# Mutating a nanobody against the repressor KstR2

The surface this nanobody covers is made of helices, with acidic, polar and hydrophobic side chains lying close together. It belongs to KstR2, a helix-turn-helix transcriptional repressor from Oceanospirillales.

Target sequence: MSDTVAIRPPAAAIDEQSPRERLLMAAASLFRSKGYDRTTVRDIANEVGILSGSIFHHFRNKDEILRAVMADCVDTLLINMDKALASAQTPEQRLRAMIRCELESILGEQGNALTVLVFEWRALSEESKTSLLASRSQYEQLWHHELQLAEDAGLVKESIDPLILRRFLGGALYWTTHWYQSDGDYNIDQLTEQAMALVMK

Starting nanobody: QVQLAESGGGLVQPGGSLRLSCSASGGTSRIRVMGWYRQAPGKQRELVASILLLETKPTNYADSVKGRFTISRDNVEKRVYLEMNNLKPEDTAVYYCNASAGSDHYWGQGTQVTVSS

The two are predicted to dock like this:
């Protein structure tokens, strides 16, 4: 398990969130830091400052909370990626937009939820996995589609399987959570260009 | 409340074709992904195909149906189609429409597809 500290949103963003959103953000933070199995509904209630029983007005059990954390994350990723791709025309511009979008998600408000999506998938019930599979598969299909277009355009090395390239890239982008500092030497745009240099031939 | 209505199942000979339709009604504005799952007797429900209902419209297919099945959508309504060609006995199953709106998931009642001589 990663030893990175869970990402917390700015105080202003917290003040504008619904009770459900605050609950899910707290759950994502705890699932990331303690792990799904060790996190209790009571832990989540304590983190947001409500009684444990109040959570059951929103969710029937911990599996539903986990499903909602992942589902909202995937929904947000799909919306943000769609917007990013709408303003990009060439395969190179689209690949750049996707890398930037994923980095912003990893290093921003969605970071805890995205980590949970990647590492806690096995903890979901079979019903919850089935419910999320179409959405999660669509997010990965966006990547596969655009990487295939980049390969067809001669932008990436011919020796690299696009499926493997996606897996390596996803890992590398995720790992920035362990060393990236927003007030450090690189902003997101500069980090995006470094990732582009790594992927392009 | 979102409701899904499937149609188009039936009995068909191997090599034949069917077209399934699924329409979503009710509060559909948050639906982002629609797709088809199938469940054969004694097996787990499996994803067959899905389509993103946003400006970017990639599709996704199970390996077993690639090249034979095509998912598409109506641009105006939350309606999707599954064109199934070159059907095989292994495609026999109940086919379920699914729609996803964040953590909310909706299922149709299912439509039987039977591929038999």

Numbering runs sequentially along each chain and follows no antibody scheme. Every structure and outcome here is a computer prediction, untested by experiment.

The nanobody's CDR1 and CDR2 loops lie against two stretches of the target, Asp75 to Leu85 and Ala134 to Leu142. CDR3 reaches target Arg20, Ala68 and Ser131, while the framework rests near target Thr130. Each mutant is made from the running best, initially the starting design, and compared with it. All mutations are in the binder.

## Ser50Tyr + Ile51Thr

In CDR2, Ser50 hydrogen-bonds to target Gln138 through both backbone and side chain, while Ile51 only grazes it. Is Ser50Tyr + Ile51Thr an upgrade?

Result: No, a large predicted downgrade. The mutant cannot be placed confidently on the target. Tyrosine may be too bulky for serine's niche, but the blame cannot be divided between the mutations.

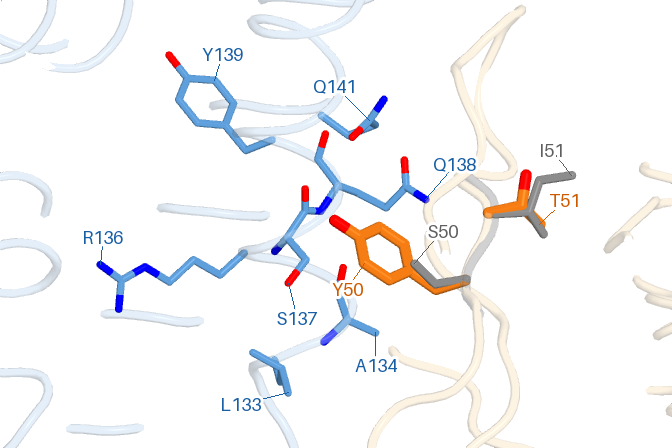
Ser50Tyr + Ile51Thr laid onto the earlier pose near target Ala134 and Gln138, with old side chains gray, new ones orange and target residues blue. The close-ups each come from a single predicted structure, whose polar contacts are dashed; the description keeps to bonds found in a majority of the models.

## Leu52Phe

Leu52 of CDR2 rests against target Leu78 and Leu142. Is the effect of Leu52Phe on affinity positive, negative or null?

Result: Negative, by prediction, and no reliable pose emerges. Both side chains are hydrophobic, so the likely trouble is fitting a larger, flat ring between two leucines.

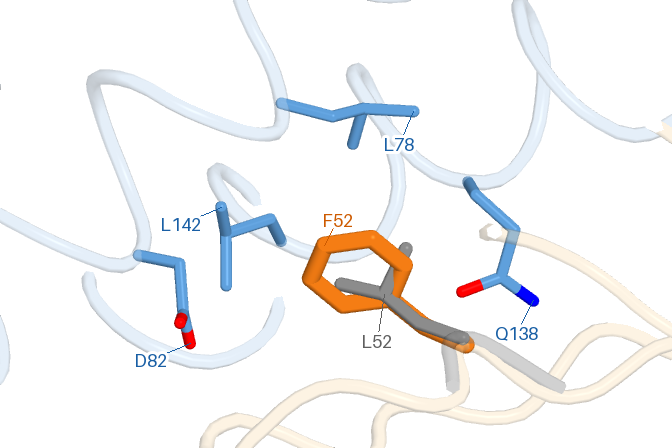
Leu52Phe with target Leu78, Gln138 and Leu142.

## Val33Ala + Leu54Val

Val33 of CDR1 nestles against target Ala134, Ser135 and Gln138. Leu54 of CDR2 lies on target Leu78 and Asp82. Does Val33Ala + Leu54Val leave binding unchanged?

Result: No, predicted binding falls sharply, and the pose is uncertain. Both mutations shorten a side chain, so either could leave a gap.

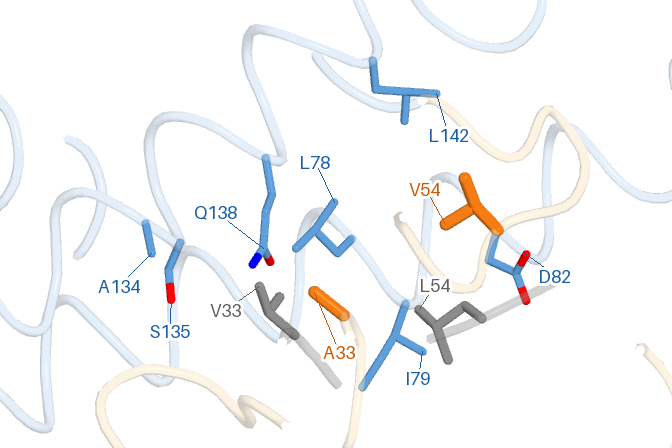
Val33Ala + Leu54Val with target Leu78, Asp82, Ala134 and Gln138.

## Ser103Tyr

Ser103 of CDR3 hydrogen-bonds to target Arg20 and touches Ala68. Will the target be bound less tightly after Ser103Tyr?

Result: Yes, less tightly in the model, which finds no trustworthy placement. Tyrosine keeps a hydroxyl but holds it much farther out, perhaps overshooting the arginine.

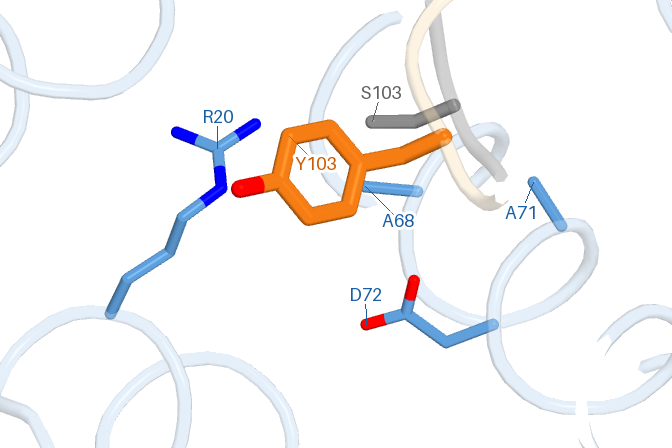
Ser103Tyr with target Arg20, Ala68 and Asp72.

## Gly102Asn

Gly102 of CDR3 just brushes target Ala71, Asp72 and Asp75. Does the Gly102Asn mutant gain or lose affinity?

Result: It loses predicted affinity. With no dependable pose, there are no contacts to explain why.

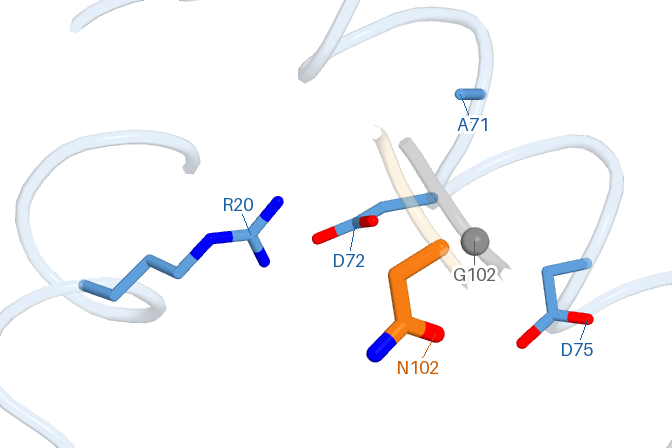
Gly102Asn with target Ala71, Asp72 and Asp75.

## Ser50Thr + Glu55Tyr

Ser50 hydrogen-bonds to target Gln138, and Glu55 of CDR2 bonds to target Asp82 through its backbone. Would Ser50Thr + Glu55Tyr hold the target more firmly?

Result: No, the expected hold is less firm, and the pose is in doubt. Even threonine's extra methyl may crowd position 50, although the tyrosine could equally be responsible.

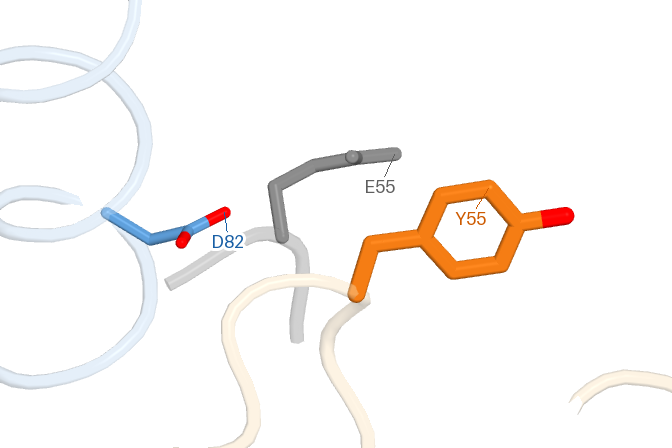
Glu55Tyr near target Asp82, with the mutant laid onto the earlier pose.

## Leu54Tyr

Leu54 lies across target Leu78 and Asp82. Is Leu54Tyr an upgrade?

Result: No, a computed downgrade, without a convincing pose. Since the shorter valine also appears in a weaker mutant, this spot may suit leucine's particular size and shape.

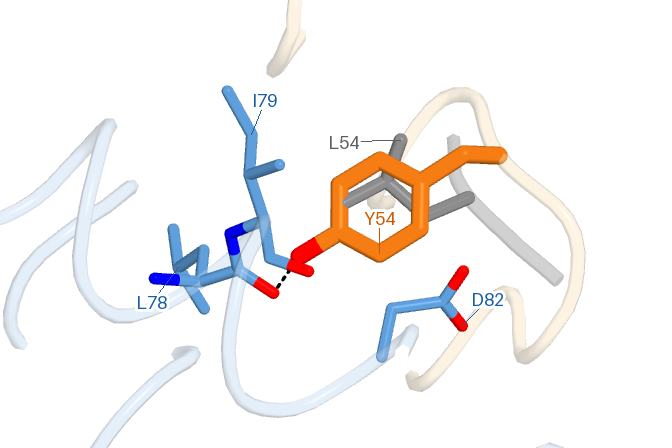
Leu54Tyr with target Leu78, Ile79 and Asp82.

## Arg32Leu + Ile51Thr

Arg32 of CDR1 forms a salt bridge with target Asp75 and leans on Ile79. Ile51 has only a glancing contact with target Gln138. Is the effect of Arg32Leu + Ile51Thr positive, negative or null?

Result: Negative for predicted affinity, with the placement unresolved. Leucine cannot form a salt bridge, a plausible cost, but Ile51Thr is present in two weaker mutants and may contribute.

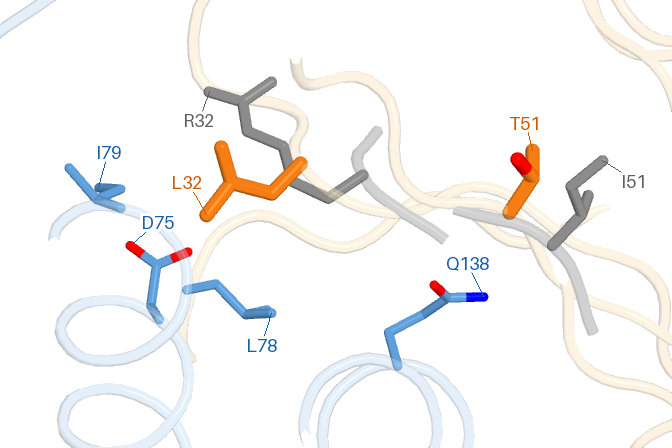
Arg32Leu + Ile51Thr with target Asp75, Ile79 and Gln138.

## Glu55Lys

Glu55 makes a backbone hydrogen bond to target Asp82. Does Glu55Lys leave binding unchanged?

Result: No, predicted binding goes up, and this mutant becomes the running best. Lys55 keeps the backbone bond, while binder Thr56 loses touch with target Leu142. No salt bridge appears, so the gain probably reflects a general electrostatic benefit from replacing a negative charge with a positive one near an aspartate.

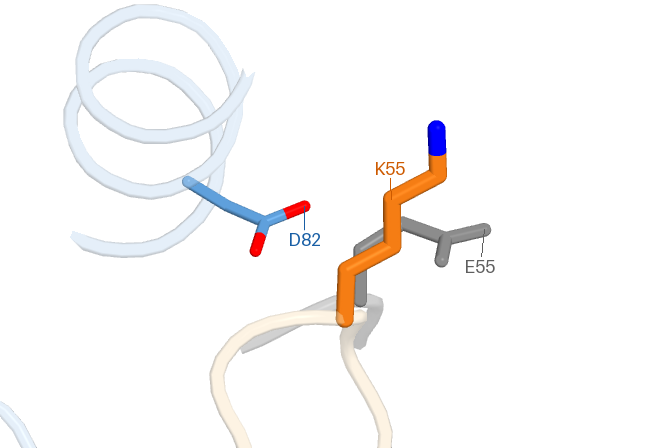
Glu55Lys beside target Asp82.

## Val33Ile

Val33 fits against target Ala134, Ser135 and Gln138. Will the target be bound less tightly after Val33Ile?

Result: Yes, far less tightly by prediction, and the model cannot settle on a pose. Isoleucine adds only one carbon, which suggests a snug space close to the target helix.

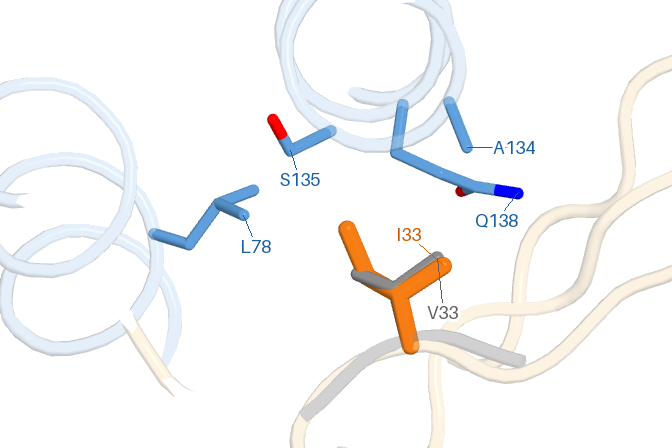
Val33Ile with target Ala134, Ser135 and Gln138.

## Thr56Leu

Thr56 of CDR2 hydrogen-bonds to target Asp82 through backbone and side chain, and touches Leu85. Does the Thr56Leu mutant gain or lose affinity?

Result: It loses modelled affinity. Leu56 keeps the backbone bond and presses against target Asp82, Leu85 and Leu142, but has no hydroxyl to offer the aspartate. In this setting, the added packing apparently does not repay the lost hydrogen bond.

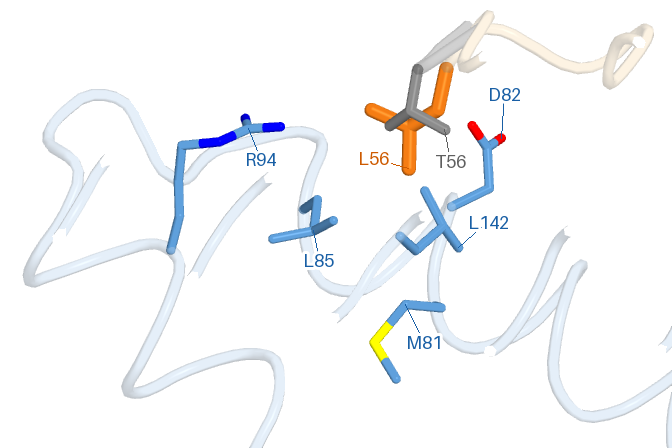
Thr56Leu with target Asp82, Leu85 and Leu142.

## Pro58Asn

Pro58 of CDR2 bonds to target Gln138 through its backbone and sits against Gln141 and Leu142. Would Pro58Asn hold the target more firmly?

Result: Yes, much more firmly in the prediction, so it joins Lys55 in the running best. Asn58 retains these contacts and adds a side-chain hydrogen bond to Gln138. Binder Asn60 gains a bond to target Ser137, while binder Thr56 leaves target Leu85. The amide suits this polar patch, and removing proline's rigid ring may let the neighboring backbone settle better.

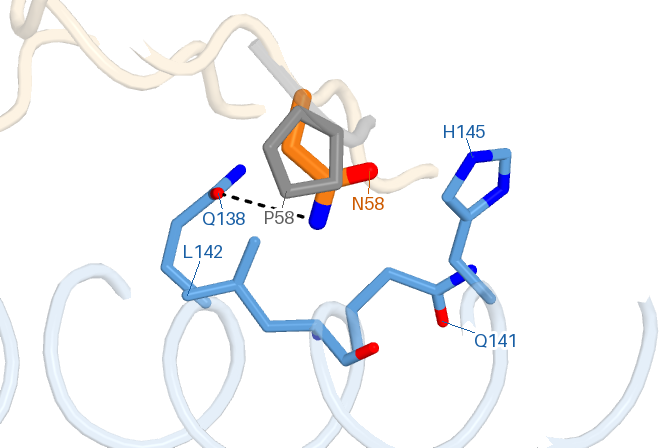
Pro58Asn with target Gln138, Gln141 and Leu142.

## Gly102Arg

In the running best, Gly102 makes a backbone hydrogen bond to target Asp75. Is Gly102Arg an upgrade?

Result: No, more of a predicted sidegrade, and glycine stays. Arg102 forms a salt bridge with target Asp72 and rests on Asp75, but loses the backbone bond and approaches the positive target Arg20. These effects may cancel. Since arginine is tolerated, size alone is unlikely to explain the earlier result with asparagine.

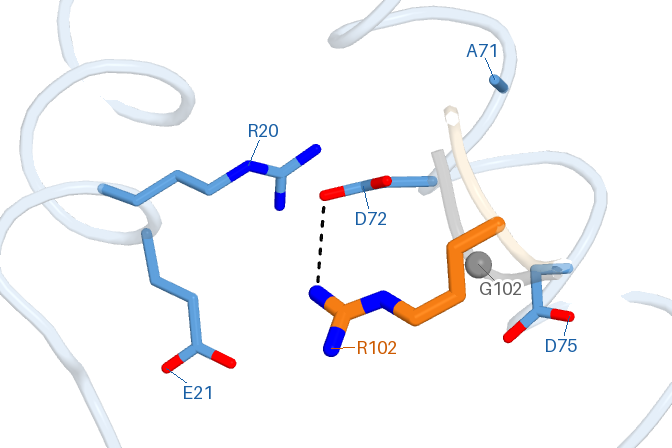
Gly102Arg with target Arg20, Asp72 and Asp75.

## Thr56Leu + Ser100Asn

Thr56 now holds target Asp82 through backbone and side chain, and Ser100 of CDR3 scarcely reaches target Ser135. Is the effect of Thr56Leu + Ser100Asn positive, negative or null?

Result: Positive for predicted affinity, and both mutations enter the running best. Leu56 again keeps the backbone bond and lies against target Asp82, Leu85 and Leu142. Asn100 and binder His105 each gain a hydrogen bond to target Arg67. Nearby packing shifts: binder Leu52 trades target Leu142 for Gln138, binder Val33 leaves Gln138, and binder Lys55 settles against Asp82. Binder Asn58 also loses its side-chain bond to Gln138.

Thr56Leu alone is unfavorable in the earlier design, so it is tempting to credit Asn100. But Asn58 has arrived in between, and the contributions cannot be separated.

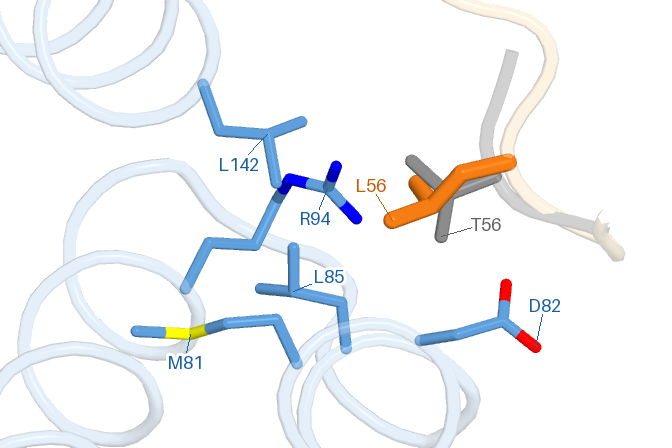
Thr56Leu with target Asp82, Leu85 and Leu142.

## Arg32Pro + Thr59Ser

Arg32 pairs with target Asp75 and leans on Ile79, while Thr59 of CDR2 only skims target Gln138. Does Arg32Pro + Thr59Ser leave binding unchanged?

Result: No, computed binding goes down. Pro32 merely touches Asp75, and Ser59 remains peripheral. Binder Arg30 picks up Ile79 and a salt bridge with target Asp82, but Asn58 loses target Gln138 and Leu142, and Asn100 loses target Arg67. Both mutants lacking Arg32 are predicted to be weaker, which suggests its salt bridge matters, though neither isolates it.

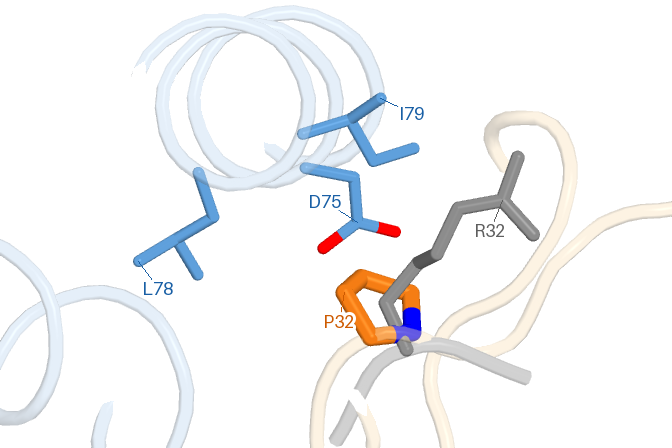
Arg32Pro with target Asp75, Leu78 and Ile79.

## Leu54Asp

Leu54 still covers target Leu78 and Asp82. Will the target be bound less tightly after Leu54Asp?

Result: Yes, it is expected to be bound far less tightly. Asp54 gives up Leu78 and puts a negative charge next to Asp82, so repulsion probably compounds the loss of hydrophobic contact. CDR3 also shifts, gaining a backbone bond to target Asp72 but losing the bonds from Asn100 to Arg67 and from Gly102 to Asp75.

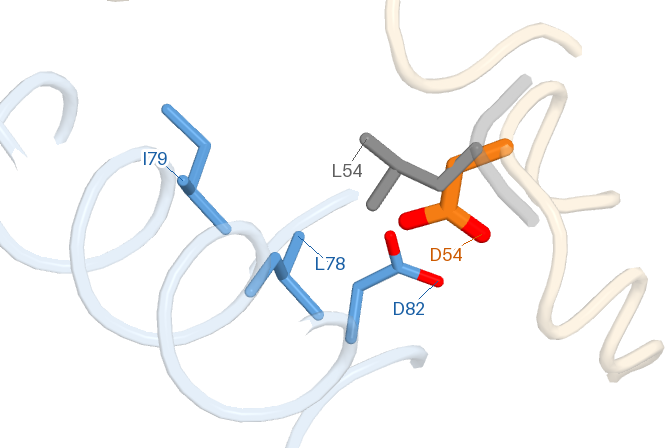
Leu54Asp with target Leu78, Ile79 and Asp82.

## Lys55Arg + Asn58Pro

Lys55 lies against target Asp82 and bonds to it through the backbone. Asn58 makes a backbone bond to target Gln138 and touches Leu142. Does the Lys55Arg + Asn58Pro mutant gain or lose affinity?

Result: It loses a great deal of predicted affinity, even though Arg55 adds a salt bridge with Asp82 and Pro58 keeps both of asparagine's contacts. Binder Asn60 loses its bond to target Ser137, and Val33 replaces Leu52 against target Gln138. Proline is the likelier cause, since removing it earlier brings a large gain along with that same Asn60 bond, but arginine is never tested alone.

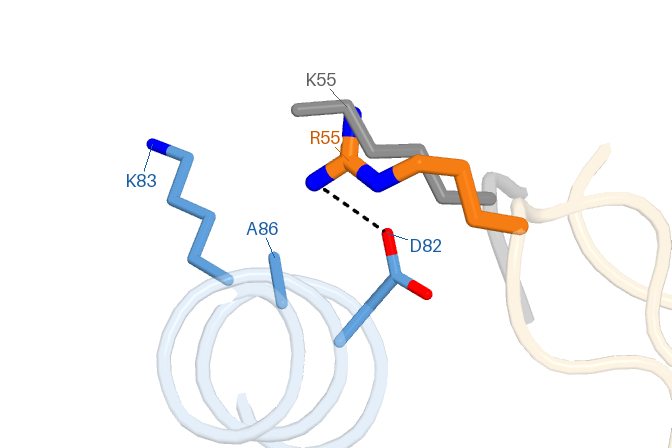
Lys55Arg with target Asp82, Lys83 and Ala86.

## The overall best

The best design carries Glu55Lys + Thr56Leu + Pro58Asn + Ser100Asn. It is predicted to bind far better than the start, and its interface is modelled with confidence.

Final nanobody: QVQLAESGGGLVQPGGSLRLSCSASGGTSRIRVMGWYRQAPGKQRELVASILLLKLKNTNYADSVKGRFTISRDNVEKRVYLEMNNLKPEDTAVYYCNANAGSDHYWGQGTQVTVSS

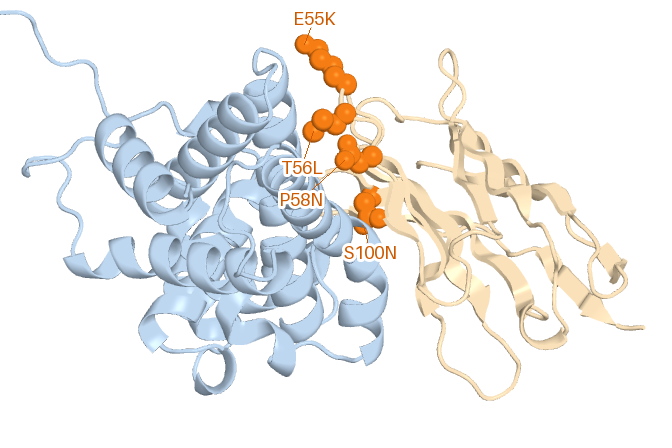
The final complex, with the target pale blue, the binder pale orange and the side chains that differ from the start as orange spheres.

## What this target wants from a binder

The predictions favor closely fitted aliphatic side chains at the center: binder Val33 against target Ala134 and Ser135, and Leu52 and Leu54 on target Leu78. Leu56 extends this packing to target Leu85 and Leu142, but is favored only in the design that also has Asn58 and Asn100. Framework Tyr37 and Leu47 support the interface around target Ala134.

Near the target's aspartates, the predictions favor positive side chains: Lys55 by Asp82 and probably Arg32 by Asp75. Elsewhere they favor compact polar ones, with Ser50 and Asn58 at target Gln138, Asn60 at Ser137, Asn100 at Arg67 and Ser103 at Arg20. In the final model, binder Asp104 also pairs with Arg20 and His105 bonds to Arg67.

They disfavor acidic side chains near target Asp82, aromatic rings at binder positions 52, 54 and 103, extra bulk at 33 and probably 50, and proline at 58. A new salt bridge is no guarantee of better predicted binding, because it must be weighed against what the rest of the interface gives up.